# Interface substitutions in a minibinder against a DUF4160 protein

A strand methionine, surrounded by phenylalanines and other nonpolar side chains, marked the binding site on the DUF4160 domain-containing protein from Bacteroidales. Every structure and effect described here was computed from a prediction of the complex, not measured.

Target sequence: MGQIAFLRMFMLVSVPTDVNDNRRHLHVFRKGGRHLHSAAKIWIEKNGEPCVEIAESTLSAKENNLLVEAIRRHWNFINDQITKTFNGEKTMVKNIEK

Starting binder, 92 residues: QLERDYRIYQLAFEAVEQGKNPGAPFFLAQLVVNNGVNISEEDLKKYLGMLPDEDSEEGWKKILKIIDDFAAKYGIKIDPDDRQALADFLAL

That methionine, target M11, met binder P22 and F26 from helix 2 and binder F89 from helix 5. Binder Q30, N34 and D82 formed hydrogen bonds to the target loop carrying T91 and V93. Each step made one or two substitutions in the template, the best binder up to that point.

## Step 1: F26→L

The verdict on F26→L was reduced predicted binding. In helix 2, the phenylalanine had rested against target I4, M11, V13 and F29, whereas the variant could not be placed reliably. Leucine is also nonpolar, but was probably too small to cover this patch.

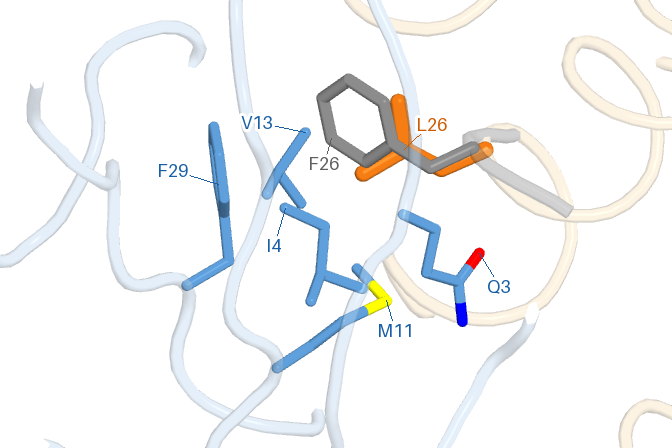
Binder F26→L, with the old side chain in gray, the new one in orange, and target I4, M11, V13 and F29 in blue. These views use one predicted model apiece and draw its polar contacts as dashes; the description keeps to bonds found in a majority of the models.

## Step 2: Q30→T and F89→L

The thing to know about Q30→T with F89→L is that the pair weakened the modelled interaction. Binder Q30 had contacted target I4 and hydrogen-bonded to target T91, while binder F89 lay among target F6, M9, F10, M11 and K31. No dependable complex emerged. Both replacements shorten the side chain, and either could have been responsible.

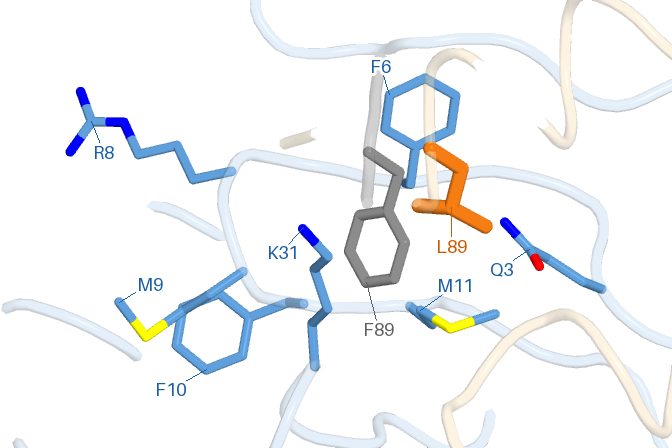
Binder F89→L with target F6, M9, F10, M11 and K31.

## Step 3: E17→W and A85→T

The variant with E17→W and A85→T was predicted to bind worse. Binder E17 in helix 1 had touched target L36, and binder A85 in helix 5 had touched target F6. Added bulk may have crowded either spot, but the variant's placement was too uncertain to tell.

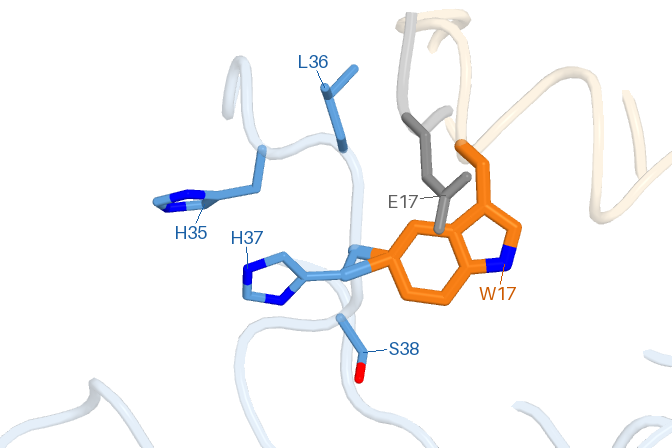
Binder E17→W beside target H35, L36, H37 and S38.

## Step 4: F27→W

For F27→W, the computed verdict was reduced binding. This helix 2 phenylalanine had leaned on target V93, and no trustworthy arrangement was found with tryptophan. Since both are aromatic, the size or shape of the indole was the likely difficulty.

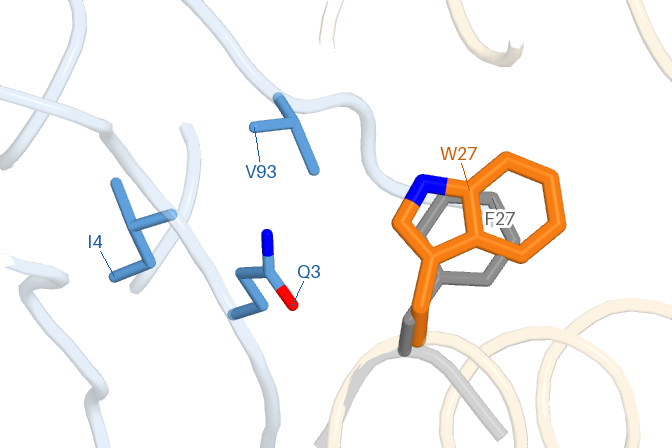
Binder F27→W near target Q3, I4 and V93.

## Step 5: N34→L and F89→V

The main point about N34→L with F89→V was a weaker predicted interaction. Binder N34 had lain against target K90 and hydrogen-bonded to the backbone of target T91. A leucine side chain cannot make that bond, and valine offers the patch around target M11 much less surface than phenylalanine. The complex was poorly defined, and either loss may have mattered.

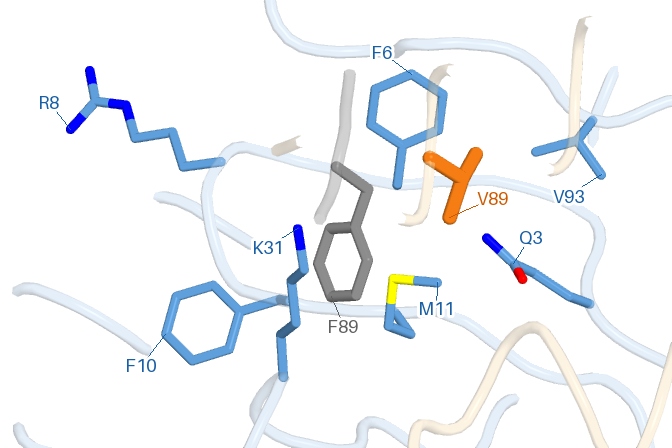
Binder F89→V with target F6, F10, M11 and K31.

## Step 6: D88→N

The D88→N variant was expected to bind about as well as the template, which was retained. Aspartate and asparagine alike only grazed target N95 from helix 5, suggesting that the charge contributed little in this design.

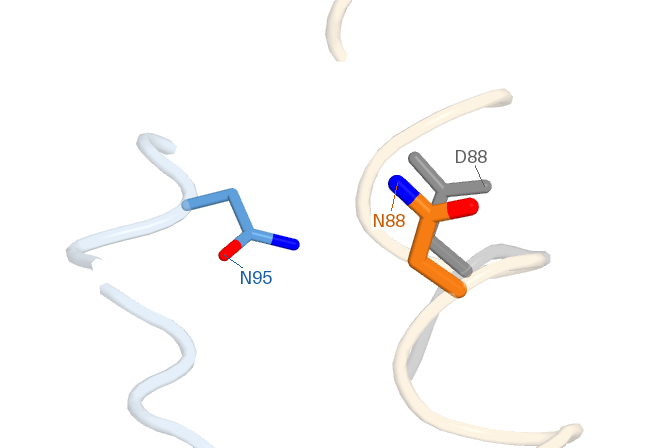
Binder D88→N next to target N95.

## Step 7: F27→L and F89→Y

The verdict on F27→L with F89→Y was lower predicted affinity. The original rings had met target V93 and the patch around target M11, respectively, and the variant had no reliable position. Leucine may have lacked reach, or the tyrosine hydroxyl may have been costly to bury.

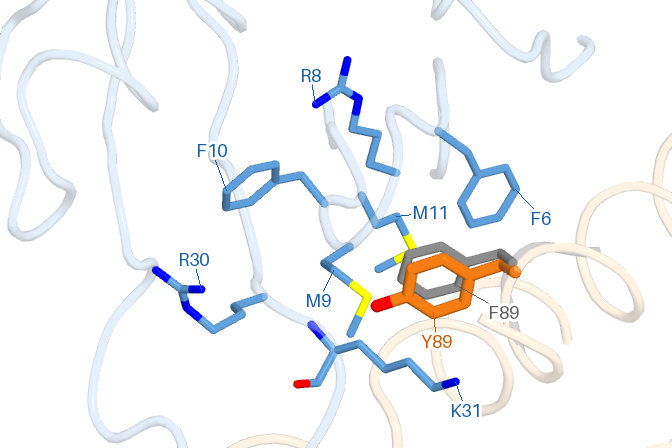
Binder F89→Y among target F6, M9, F10, M11 and K31.

## Step 8: F26→W and A85→L

Taken together, F26→W and A85→L weakened the computed interaction. Both enlarged side chains that already touched the target's strands, binder F26 around target M11 and binder A85 at target F6. Overfilling was a plausible cause, although no credible model of the complex was available to show it.

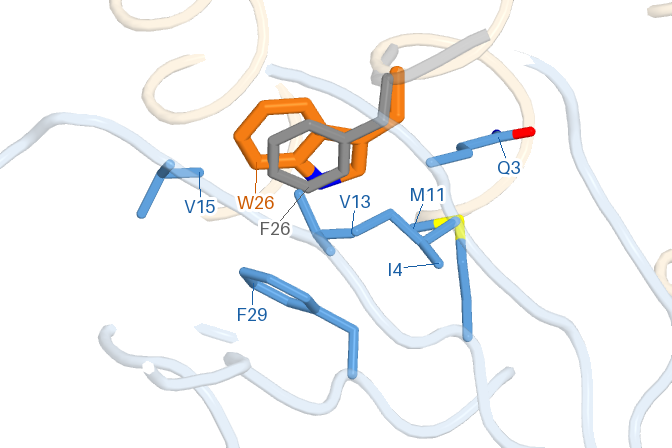
Binder F26→W with target I4, M11, V13 and F29.

## Step 9: A85→G and A91→L

The variant carrying A85→G and A91→L bound worse in the prediction. In helix 5, A85 had contacted target F6, while binder A91 only brushed target K31. Glycine removes the contacting methyl group and tends to loosen helices, but with the binding mode unresolved, the leucine could not be excluded as a cause.

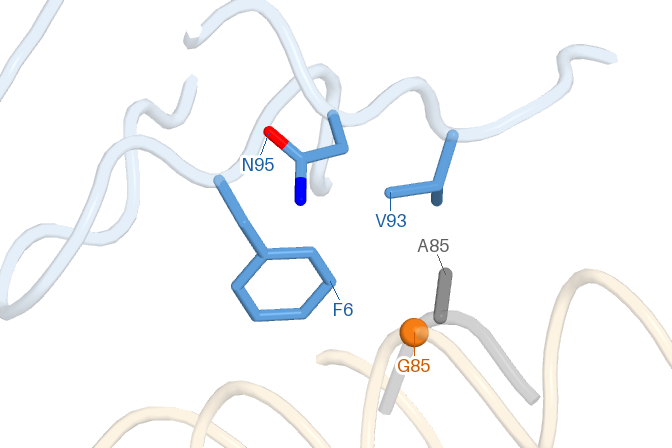
Binder A85→G near target F6, V93 and N95.

## Step 10: E54→D and D82→E

The verdict on E54→D with D82→E was improved predicted binding, and this variant became the template. Binder loop position 54 made no lasting target contact in either form. In helix 5, E82 kept the aspartate's contacts with target M92 and V93, including the hydrogen bond to the V93 backbone.

Elsewhere, binder F13 gained contact with target H27, and binder D88 formed a salt bridge with target K98. The longer glutamate may have let the binder settle differently, but neither substitution was tested alone.

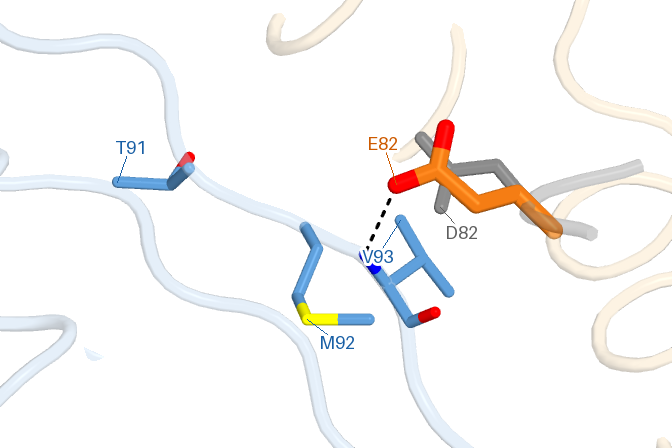
Binder D82→E beside target T91, M92 and V93.

## Step 11: F13→S and F27→L

The thing to know about F13→S with F27→L is that it weakened the predicted interaction. In helix 1, F13 had covered target V15, H27 and F29, whereas serine made no persistent contact. Binder L27 met target Q3 in place of V93, and binder F26 lost target I4. New hydrogen bonds to target Q3 and K31 apparently did not offset the lost nonpolar contact.

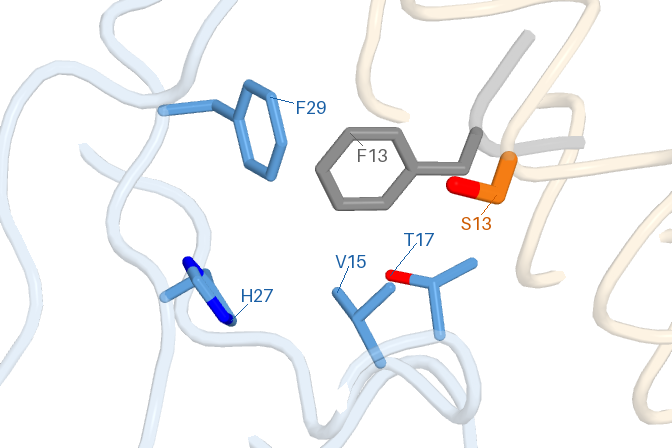
Binder F13→S with target V15, H27 and F29.

## Step 12: Q30→Y and E82→D

The variant with Q30→Y and E82→D was modelled as a poorer binder. Tyrosine kept the contact with target I4 and reached V93, but gave up the hydrogen bond to target T91. The aspartate still touched target V93, without the backbone bond or the contact with M92. A looser polar hold on this target loop could explain the decline.

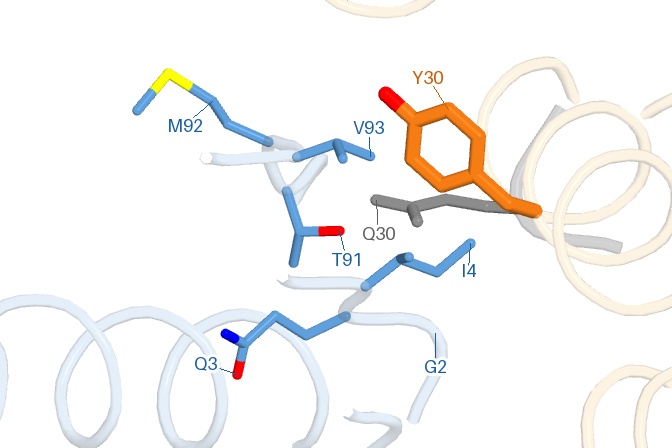
Binder Q30→Y with target I4, T91, M92 and V93.

## Step 13: Y9→K and F13→S

For Y9→K with F13→S, the verdict was essentially unchanged predicted binding, and the template stayed. In helix 1, lysine preserved the tyrosine's contacts with target M1 and G2, lost target V15, and hydrogen-bonded to the backbone of M1 instead of G2. Serine again lost the contacts of binder F13. Either that ring was dispensable or the lysine compensated for it.

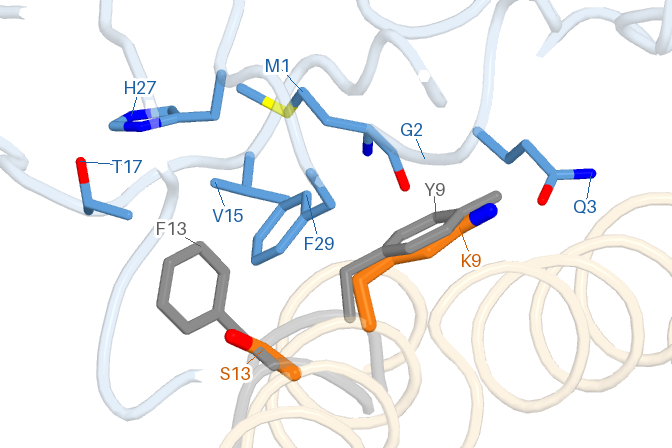
Binder Y9→K and F13→S with target M1, G2, V15, H27 and F29.

## Step 14: G23→A and V33→T

The key point about G23→A with V33→T was a much stronger predicted interaction, and both helix 2 substitutions entered the template. Valine had made no steady contact, whereas threonine lay against target M1 and hydrogen-bonded to its backbone. Alanine lightly touched target F6 as well as M11, which glycine had only skimmed. The salt bridge from binder D88 to target K98 disappeared.

Threonine supplies a hydroxyl in a valine-like shape, and alanine favors a helix more than glycine does. Either or both could account for the gain.

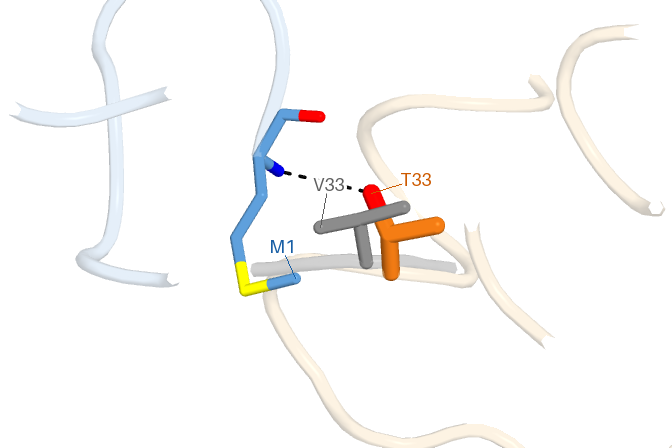
Binder V33→T next to target M1.

## Step 15: D5→G

The D5→G variant was predicted to bind better and became the template. This helix 1 position had only marginal contact with target M1 and P16 before and after, although binder A23 now sat more fully against target M11. The local contacts did not explain the improvement.

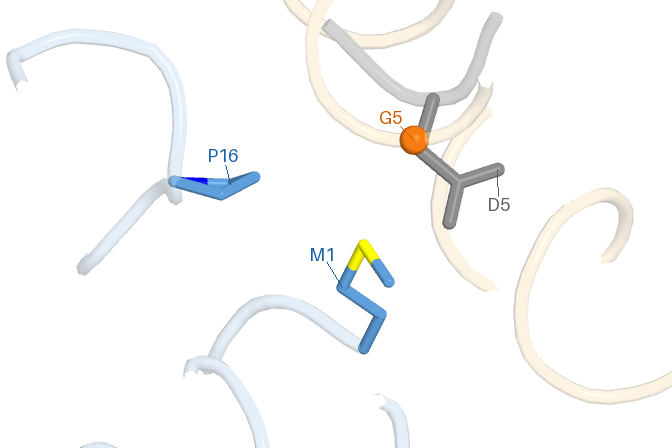
Binder D5→G near target M1 and P16.

## Step 16: Q30→Y and E82→D

On the updated template, the verdict on Q30→Y with E82→D was reduced computed binding. Glutamine had hydrogen-bonded to target T91 and the G2 backbone. Tyrosine bonded to the T91 backbone instead and contacted target I4, M92 and V93. Aspartate kept the bond to target V93 but lost M92.

Binder A23 and F26 also lost target M11 and I4, respectively, while contacts formed with target F29 and H35. The bulky tyrosine may have shifted helix 2, though its effect was not isolated.

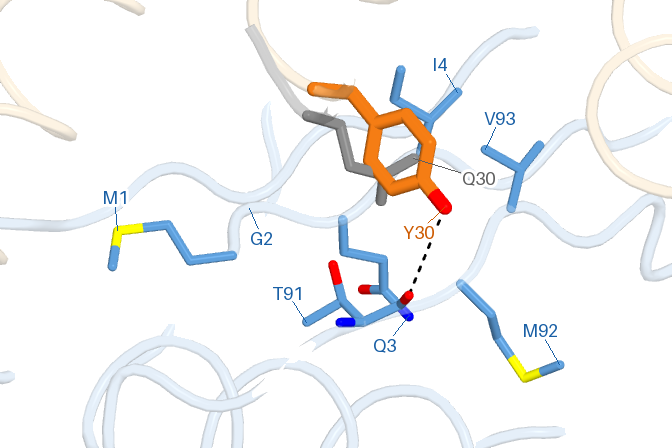
Binder Q30→Y with target G2, I4, T91, M92 and V93.

## Step 17: G5→N and F13→L

In combination, G5→N and F13→L weakened the modelled interaction. Asparagine made only a glancing contact with target G88, in place of M1 and P16. Leucine scarcely reached target V15, where phenylalanine had covered V15 and H27. Binder Q30 and T33 also lost their hydrogen bonds to the start of the target chain, suggesting a wider shift that neither substitution could be singled out for.

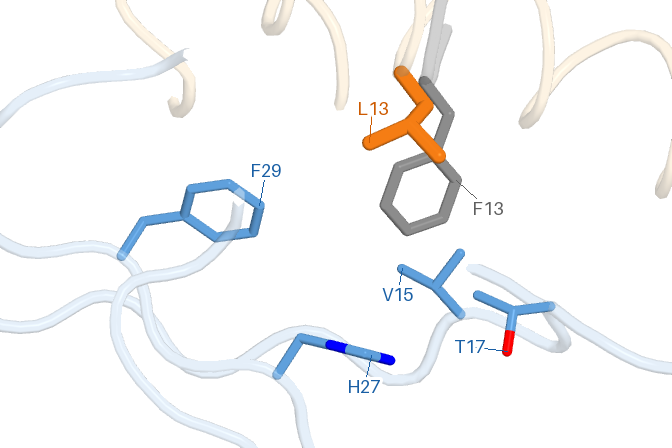
Binder F13→L with target V15, H27 and F29.

## Step 18: N34→Q

The N34→Q variant was expected to bind less well. Asparagine in helix 2 had bridged the backbones of target M1 and T91. Glutamine stayed against target K90 and bonded to the backbone and side chain of T91, but let go of M1. Binder Y9 moved its hydrogen bond from target M1 to G2. The shorter amide probably fitted the gap better.

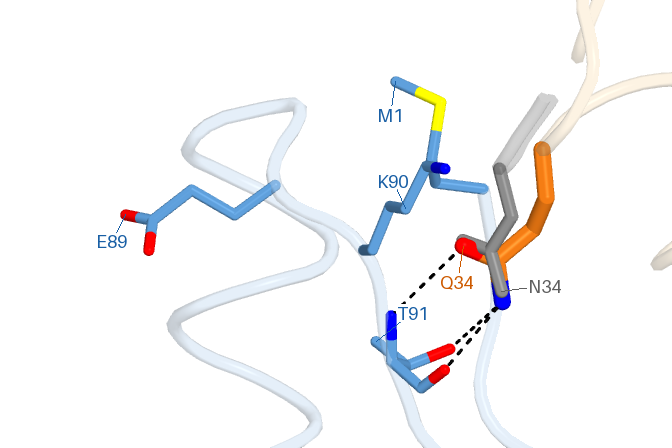
Binder N34→Q with target M1, K90 and T91.

## Step 19: P22→I

The verdict on P22→I was reduced predicted binding. Proline in helix 2 had contacted target F29, and isoleucine added target M11 and R30. However, binder A23 traded target M11 for F6, and binder Y9 lost target P16 and its hydrogen bond to target M1. The larger residue may have tilted the binder, or proline may have helped to shape the helix.

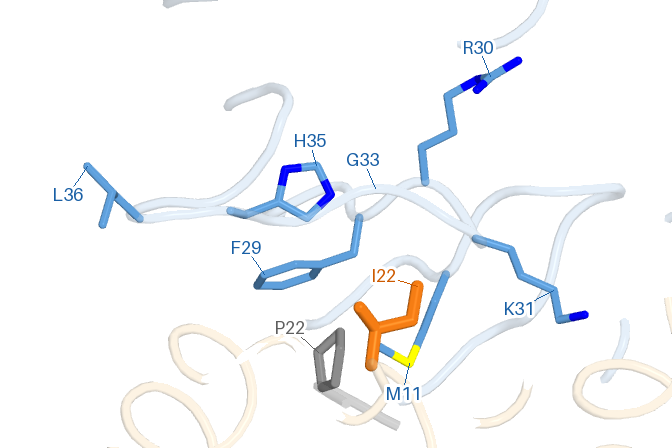
Binder P22→I beside target M11, F29 and R30.

## The resulting design

The best design was the template from step 15, carrying D5→G, G23→A, V33→T, E54→D and D82→E. It was predicted to bind far better than the start, and its interface was modelled with confidence.

Final sequence: QLERGYRIYQLAFEAVEQGKNPAAPFFLAQLVTNNGVNISEEDLKKYLGMLPDDDSEEGWKKILKIIDDFAAKYGIKIDPDERQALADFLAL

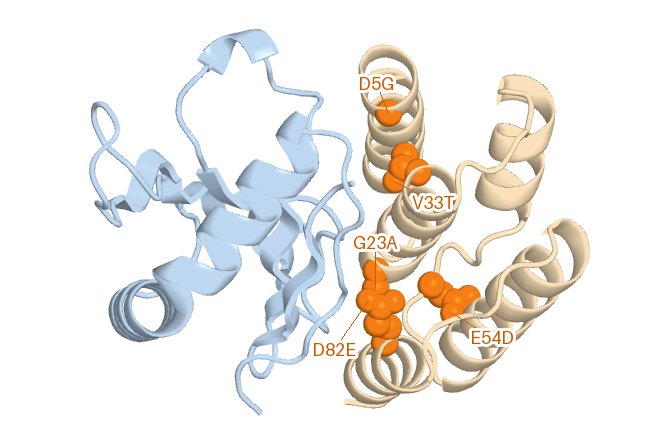
The whole final complex, with the target in pale blue, the binder in pale orange and the side chains that differ from the start as orange spheres.

## What the target wants from a binder

The predictions favored phenylalanines over the nonpolar patch around target M11, with binder F26 facing target I4, V13 and F29, and binder F89 facing target F6, M9 and F10. Binder F27 covered target V93. Single substitutions supported keeping F26 and F27, whereas F89 was changed only in pairs. Beside these rings, the favored binder residues were compact: P22, A23 and A85.

Along the target's loops, the predictions favored polar side chains of the length needed to reach backbone groups. Binder Q30 and N34 linked the start of the target chain to target T91, binder T33 bonded to target M1, and binder E82 to target V93. Of these, only N34 was tested alone. In binder helix 1, glycine was preferred to aspartate at position 5, and Y9 and F13 could be replaced together by lysine and serine with little predicted change.

The changes to avoid were resizing the binder rings at 26, 27 and 89, adding bulk at 22, 30 or 85, and lengthening the amide at 34. Extra local contact did not improve predicted binding when it came with the loss of hydrogen bonds to target M1 or G2.